The target was LPS-assembly lipoprotein LptE from Candidatus Pelagibacterales.

Target sequence: MKNKFFLFFLSLLFLSNCGYKPIYSTKNLNFTIENIEKSNTSLNNKFEKSINSLKNTENDKKINIKIESEKKIKIKSKDSKGNALVFEIEIYLKFTSPNIDNKREKLFLRKITFNNSDDKFKLKQYENELEDILINEIVEDLISYLSSI

Starting nanobody, numbered sequentially along the chain: QVQLVESGGGLVQPGGSLRLSCAASGFRLSWFTLGWFRQDPGKEREFVAALKWSDGSTAYADSVKGRFTISRDNAKNTLYLQMNNPKPEDTAVYYCARADTNDPVKSASEYDYWGQGTQVTVSS

Predicted starting complex, target first:
């Protein structure tokens, strides 16, 4: 009995770490991001934090980037009374870099659906978790794009 | 809310001209590609033309190159299709659409928002 609680708690810690960490290493990148230009929004700051966790400083190719971002939540389906059943969260990242040969622009988009719930507190927590997942996926898409140009 | 509203359709004589308009609202146009598709009843939607809003770069279907011109008015948030020298095979419902990307892509599956369409009829 005493060890079952400890094993359960330890298992929760492992699940939390496995599902949300990027697996892509920036140490093998052929570029360095010098500066990130953005407006001071919560979403842009989360993108910057995620990008900075992947930065390396000693590659040949120096890149300055500008980012703009947007989150949208829309209703995907309703019940017969018109109440929302399923939401969809969409996150957009617009990349611009004036100093990669010529000016470049690229739009990145990820989206995911989630069920409505009567528990507004848990629903908001889940929305925030999905937002973080989409941000990390978009940052991986950005890094892959930058590696290919 | 994304809105795409087509106008300017109607009857046109072969060899004449017609300009379609698409008023766009509810999104940042400079982030996206907009395009024109057309459809006959019972057939798949056919790509006509696309424009990357930010820099004006375009793509055209081979069947309309040299005859149709896609353009934009940034101040009016309006996309245009200038249809010169239309032929009876250009008769269709024309749709304005927005892609999930800023690249001028040609496949209808890349487009997530659609207008209600405007009929173009080229008389014989």
């Amino acid at each position: 009995m005493k060890n079952k609680f400890f094993l359960f708690f330890l298992s929760l810690l492992f699940l939390s770490n496995c599902g949300y960490k990027p697996i892509y290493s920036t140490k093998n990148l052929n570029f360095t991001i010098e500066n990130i230009e953005k407006s001071n929004t919560s979403l842009n700051n989360k993108f910057e934090k995620s990008i900075n966790s992947l930065k390396n400083t000693e590659n040949d190719k120096k890149i300055n980037i500008k980012i703009e971002s947007e989150k949208k939540i829309k209703i995907k389906s309703k019940d017969s009374k018109g109440n929302a059943l399923v939401f969809e969260i969409e996150i957009y990242l617009k990349f611009t870099s004036p100093n990669i040969d010529n000016k470049r622009e690229k739009l990145f988009l990820r989206k995911i659906t989630f069920n409505n719930s009567d528990d507004k507190f848990k629903l908001k927590q889940y929305e925030n978790e999905l937002e973080d997942i989409l941000i990390n996926e978009i940052v991986e898409d950005l890094i892959s794009y930058l590696s290919s140009i | 809310q994304v809105q795409l509203v087509e106008s300017g359709g109607g009857l046109v004589q072969p060899g004449g001209s017609l300009r379609l308009s698409c008023a766009a609202s509810g999104f940042r146009l400079s982030w996206f590609t907009l395009g024109w598709f057309r459809q006959d009843p019972g057939k798949e939607r056919e790509f006509v033309a696309a424009l990357k809003w930010s820099d004006g770069s375009t793509a055209y279907a081979d069947s309309v190159k040299g005859r149709f011109t896609i353009s934009r008015d940034n101040a009016k948030n309006t996309l245009y299709l200038q249809m010169n020298n239309p032929k009876p095979e250009d008769t269709a419902v024309y749709y304005c659409a927005r892609a999930d990307t800023n690249d001028p892509v040609k496949s209808a599956s890349e487009y997530d928002y659609w207008g209600q369409g405007t009929q173009v009829t080229v008389s014989s």

Every structure and mutation effect described here came from computational prediction, not measurement.

Round 1 made G26S/F32N in the binder's CDR1, where Gly26 grazed target Lys72 and Phe32 rested against target Tyr92 and Leu107. The bottom line was much poorer predicted binding. No reliable pose emerged. Losing an aromatic ring from a hydrophobic patch was a plausible cause, though the mutations were not separated.

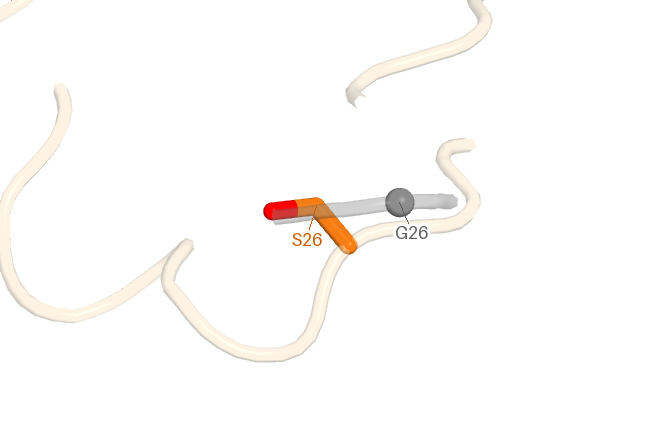
G26S on the baseline pose, with no target residue near enough to draw; close-ups show old side chains gray, new ones orange and target residues blue. These views use one predicted model apiece and draw its polar contacts as dashes; the text goes by what most predictions agree on, which may be fewer bonds.

Round 2, F32P/S54G, changed the same ring along with CDR2's Ser54, which hydrogen-bonded to target Glu105. The pair presumably made the binder far inferior to the baseline. Its placement was uncertain. Proline may have distorted CDR1, and glycine had no hydroxyl to offer.

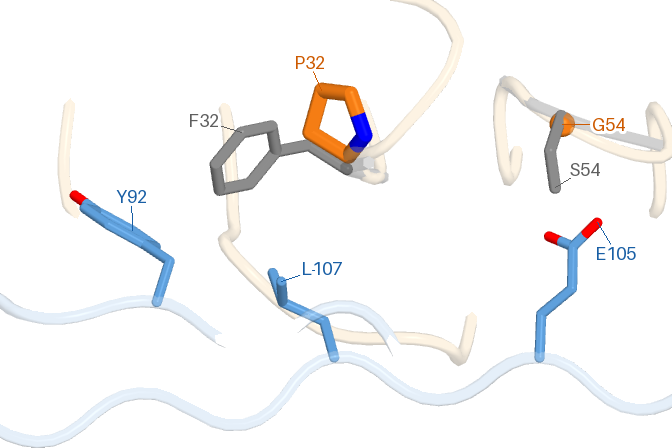
F32P/S54G on the baseline pose, with target Tyr92, Glu105 and Leu107.

Round 3 tested W31M/A99V. Binder Trp31 lay across target Glu68, Ser69, Glu70, Tyr92, Lys94 and Leu107, while Ala99 in CDR3 had no consistent partner. This sequence was predicted to bind much more loosely. It found no dependable pose, perhaps because flexible methionine could not cover the strands as a broad indole did.

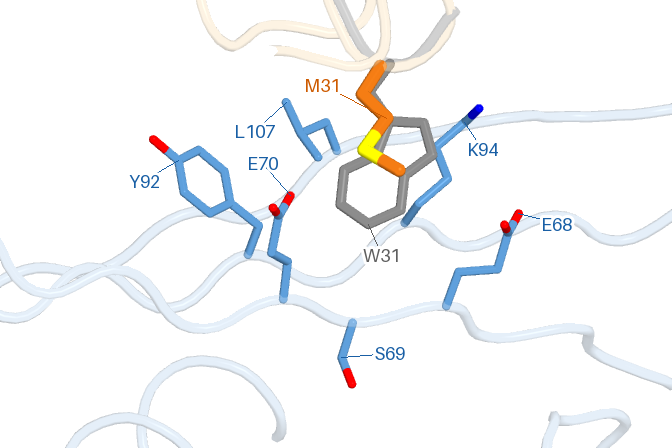
W31M on the baseline pose, with target Glu68, Ser69, Glu70, Tyr92, Lys94 and Leu107.

Round 4 made R98T/D100Q in CDR3. Arg98 sat near the like-charged target Lys72, and Asp100 touched target Leu109 and formed a salt bridge with Lys111. The computed outcome was a large loss, with no trustworthy pose. Any relief from repulsion was apparently outweighed by losing arginine's reach or the short side chain's fit at 100.

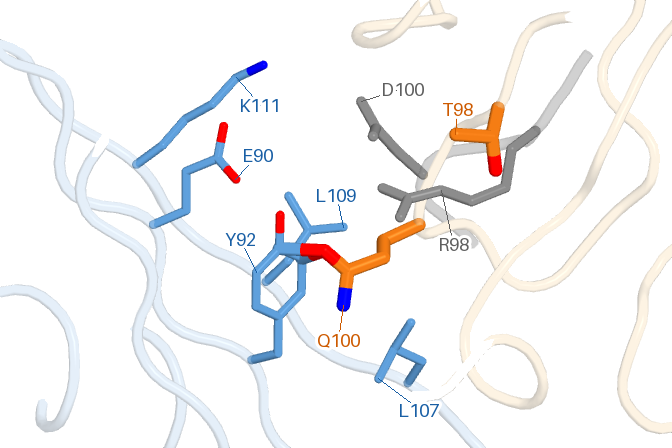
R98T/D100Q, with target Glu90, Tyr92, Leu107, Leu109 and Lys111.

Round 5 assessed W31V/N102K. Besides Trp31, this replaced CDR3's Asn102, which lay against target Lys106 and Leu107 and hydrogen-bonded to the latter's backbone. The modelled binder badly underperformed the baseline and could not be placed reliably. Valine probably covered too little surface, and nearby target lysines may have repelled the added charge.

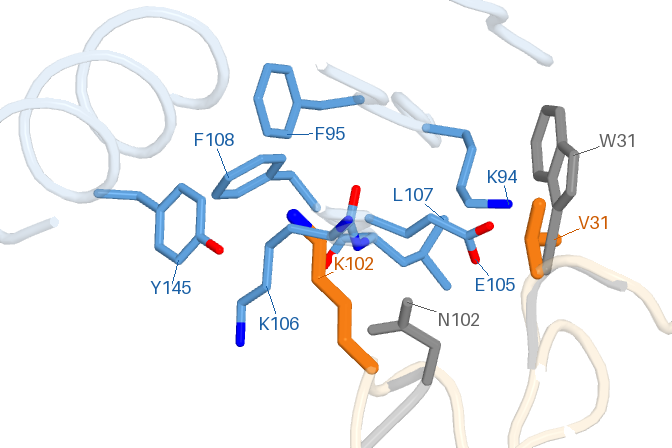
W31V/N102K on the baseline pose, with target Lys94, Glu105, Lys106 and Leu107 among those drawn.

Round 6, Y113F, removed the hydroxyl from a CDR3 tyrosine that hydrogen-bonded to target Lys74. Predicted binding came out much poorer. Phe113 only brushed Lys74, although binder Arg28 gained a salt bridge to target Glu70. The hydrogen bond therefore seemed important while this baseline relied on it.

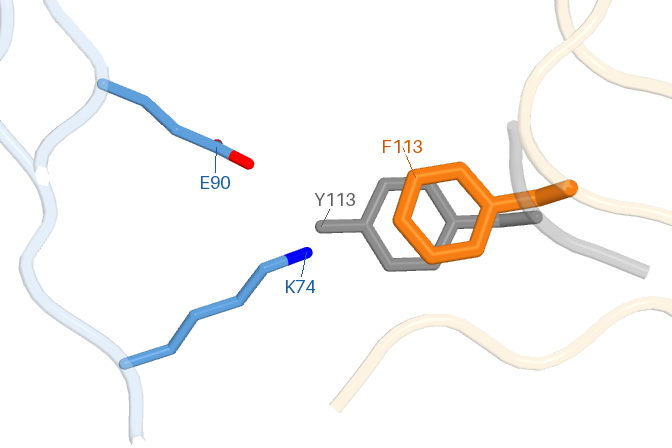
Y113F, with target Lys74 and Glu90.

Round 7 made N102I alone, replacing the amide that bonded to the backbone of target Leu107. This presumably made the binder superior, and it became the baseline. Ile102 packed against target Glu105 and Lys106, while binder Asp103 lost its salt bridge to that lysine. Nonpolar contact with the hydrocarbon stems of these charged residues apparently outweighed the lost polar bonds.

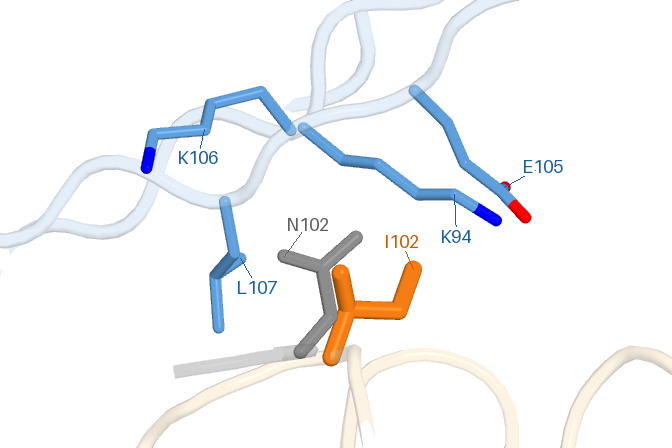
N102I, with target Lys94, Glu105, Lys106 and Leu107.

Round 8 tested F27D/Y113S. CDR1's Phe27 lightly touched target Lys72, and Tyr113 still bonded to target Lys74. The sequence was expected to bind more loosely. Asp27 sat near the acidic target Glu70, Ser113 had no steady partner, and Ser54 lost its bond to target Glu105. Repulsion and lost bonds likely outweighed a new contact between binder Gln1 and target Lys74.

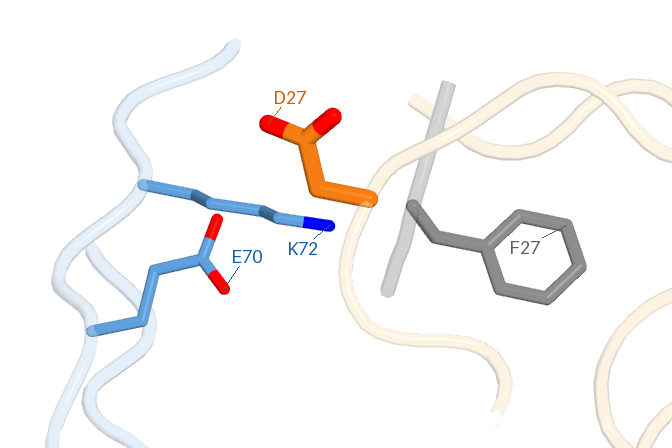
F27D, with target Glu70 and Lys72.

Round 9, W31E/Y113D, put acids in place of the broadly packed tryptophan and the tyrosine bonded to target Lys74. Against the baseline, the prediction was a heavy loss, and no credible pose formed. Glutamate at 31 would have given up the ring and brought negative charge toward target Glu68 and Glu70.

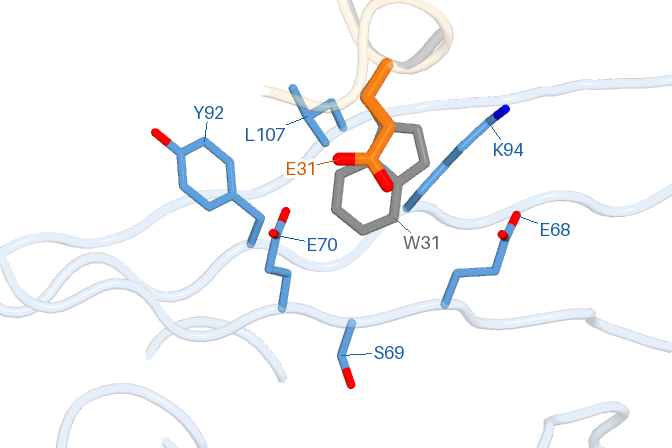
W31E on the baseline pose, with target Glu68, Ser69, Glu70, Tyr92, Lys94 and Leu107.

Round 10 assessed G26T/K106Y. Gly26 now made a backbone hydrogen bond to target Lys72, while the binder's own Lys106, in CDR3, had no steady contact. The modelled binder outperformed the baseline and replaced it. Neither new residue held a contact, but Phe27 settled against target Glu70, Lys72 and Tyr92. Binder Ser54, Asp100 and Tyr113 lost their polar bonds to target Glu105, Lys111 and Lys74, respectively. The benefit was probably indirect, through CDR1 packing, and could not be assigned to either mutation.

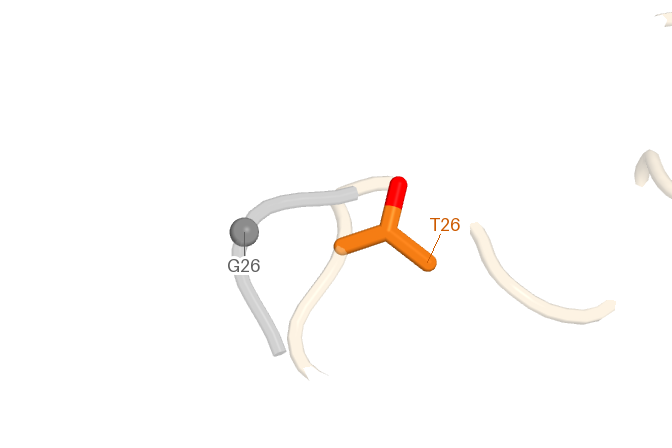
G26T, with no target residue near enough to draw.

Round 11 made F32Y/K52R. Phe32 lay on target Tyr92 and Leu107, and CDR2's Lys52 formed a salt bridge with target Glu105. The result was far poorer predicted binding, with the pose unresolved. Although both changes were conservative, an extra hydroxyl or a bulkier cation may not have fitted.

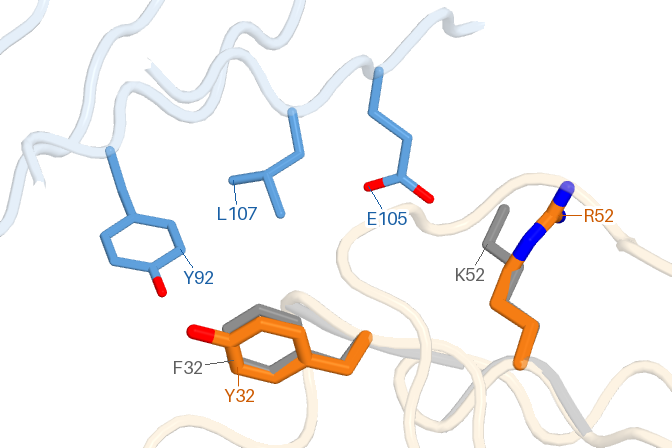
F32Y/K52R on the baseline pose, with target Tyr92, Glu105 and Leu107.

Round 12, F32Y/I102Y, paired that hydroxyl with a change to Ile102, by now nestled against target Lys94, Glu105, Lys106 and Leu107. The binder was presumably far inferior to the baseline and had no convincing pose. Suspicion fell on Tyr32, shared with the previous round, but crowding at 102 was also possible.

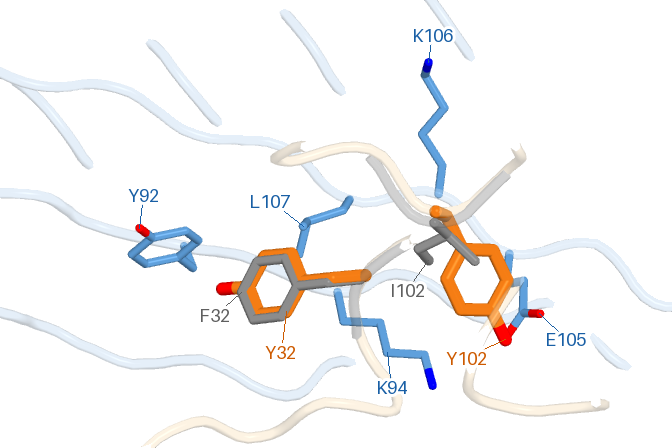
F32Y/I102Y on the baseline pose, with target Tyr92, Lys94, Glu105, Lys106 and Leu107.

Round 13 tested I102L/Y113A, changing that isoleucine and a tyrosine that now only skimmed target Lys74, Glu90, Tyr92 and Lys111. The sequence was predicted to bind about as tightly, and the baseline stayed. Leu102 kept contact with target Lys94 and Glu105, while Ala113 had no steady partner. Binder Asp100 regained its bridge to target Lys111, but binder Asp55 approached the like-charged target Glu105. Without its hydrogen bond, Tyr113 seemed dispensable.

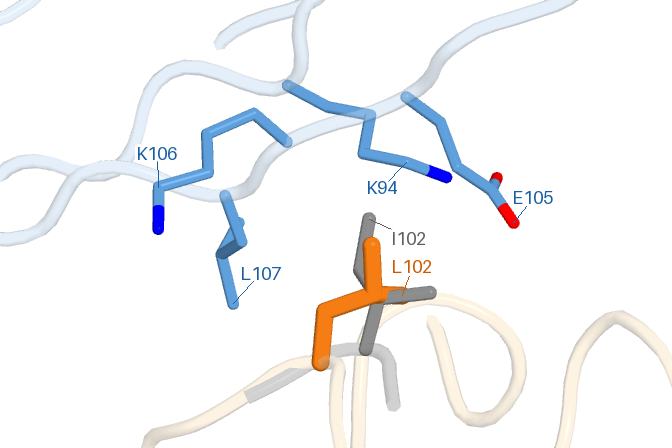
I102L, with target Lys94, Glu105, Lys106 and Leu107.

Round 14 made S30G/Y113L. CDR1's Ser30 just reached target Lys94, and Tyr113 had the same light contacts. The computed outcome was a large loss, without a reliable pose. Such faint contacts did not explain it, although glycine may have loosened the loop beside Trp31.

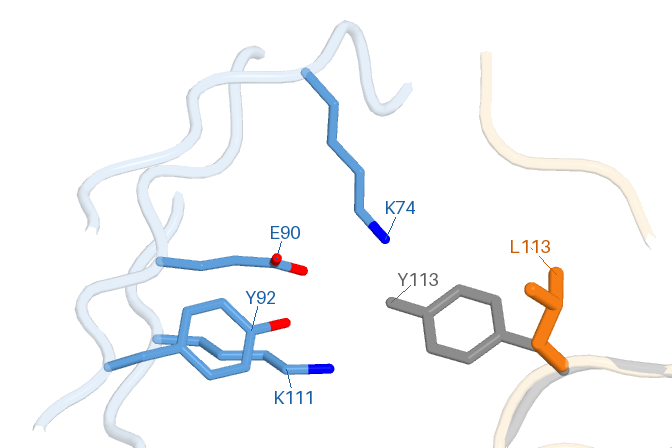
Y113L on the baseline pose, with target Lys74, Glu90, Tyr92 and Lys111.

Round 15 assessed D100N/Y113P, replacing the aspartate resting on target Leu109 and the loosely engaged tyrosine. The binder was predicted to outperform the baseline and was carried forward. Asn100 stayed on Leu109, and Pro113 made no steady contact. Binder Arg98 gained a hydrogen bond to target Tyr92, while binder Asp112 formed a salt bridge with target Lys111 despite nearing target Glu90. Together, the mutations may have reseated CDR3.

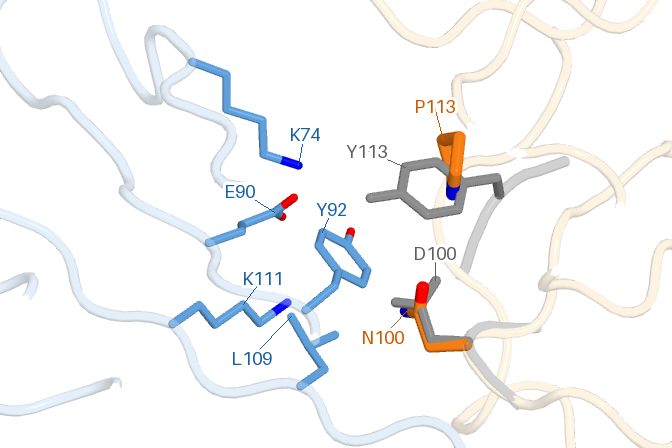
D100N/Y113P, with target Lys74, Glu90, Tyr92, Leu109 and Lys111.

Round 16, F27Q/W31N, exchanged two rings for amides. Phe27 covered target Glu70, Lys72 and Tyr92, beside Trp31's broad patch. The bottom line was much poorer predicted binding, with no dependable pose. Smaller polar side chains probably could not replace so much packing.

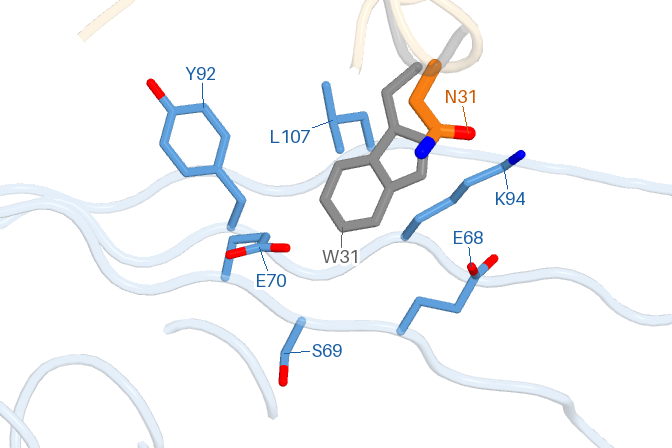
W31N on the baseline pose, with target Glu68, Ser69, Glu70, Tyr92, Lys94 and Leu107.

The best design was that of round 15, carrying G26T/D100N/N102I/K106Y/Y113P. Its modelled interface was confident, and its predicted binding far exceeded that of the starting nanobody.

Final sequence: QVQLVESGGGLVQPGGSLRLSCAASTFRLSWFTLGWFRQDPGKEREFVAALKWSDGSTAYADSVKGRFTISRDNAKNTLYLQMNNPKPEDTAVYYCARANTIDPVYSASEYDPWGQGTQVTVSS

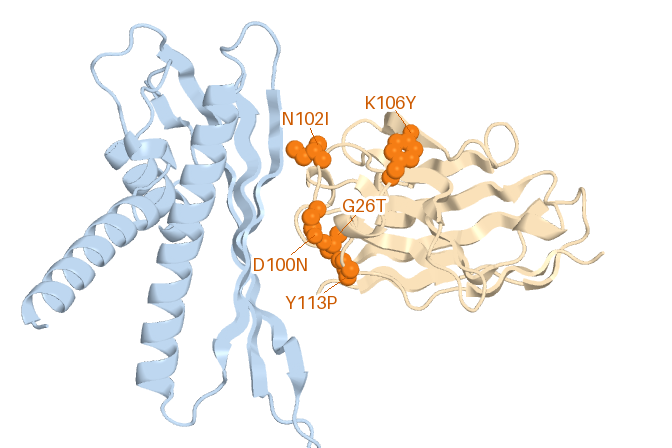
The final complex, with the target pale blue, the binder pale orange and the mutated side chains as orange spheres.

The predictions favored covering the target's strands around Tyr92 and Leu107 with the binder's aromatic Phe27, Trp31 and Phe32. Every variant replacing one of these fared worse, even with tyrosine at 32, although each carried a second mutation. At binder position 102 they favored a branched aliphatic side chain against target Lys94 and Glu105 through Leu107, with isoleucine providing the only improvement traced to a single mutation.

Polar contacts surrounded this core in the best model: binder Arg28 with target Glu68 and Glu70, Lys52 with Glu105, Arg98 with Tyr92, and Asp112 with Lys111. A short side chain at binder position 100 rested on target Leu109, and position 113 appeared to need tyrosine only while it bonded to target Lys74. The predictions argued against shrinking the CDR1 rings, placing acids near target Glu68 and Glu70, and, less certainly, putting lysine or tyrosine at binder position 102.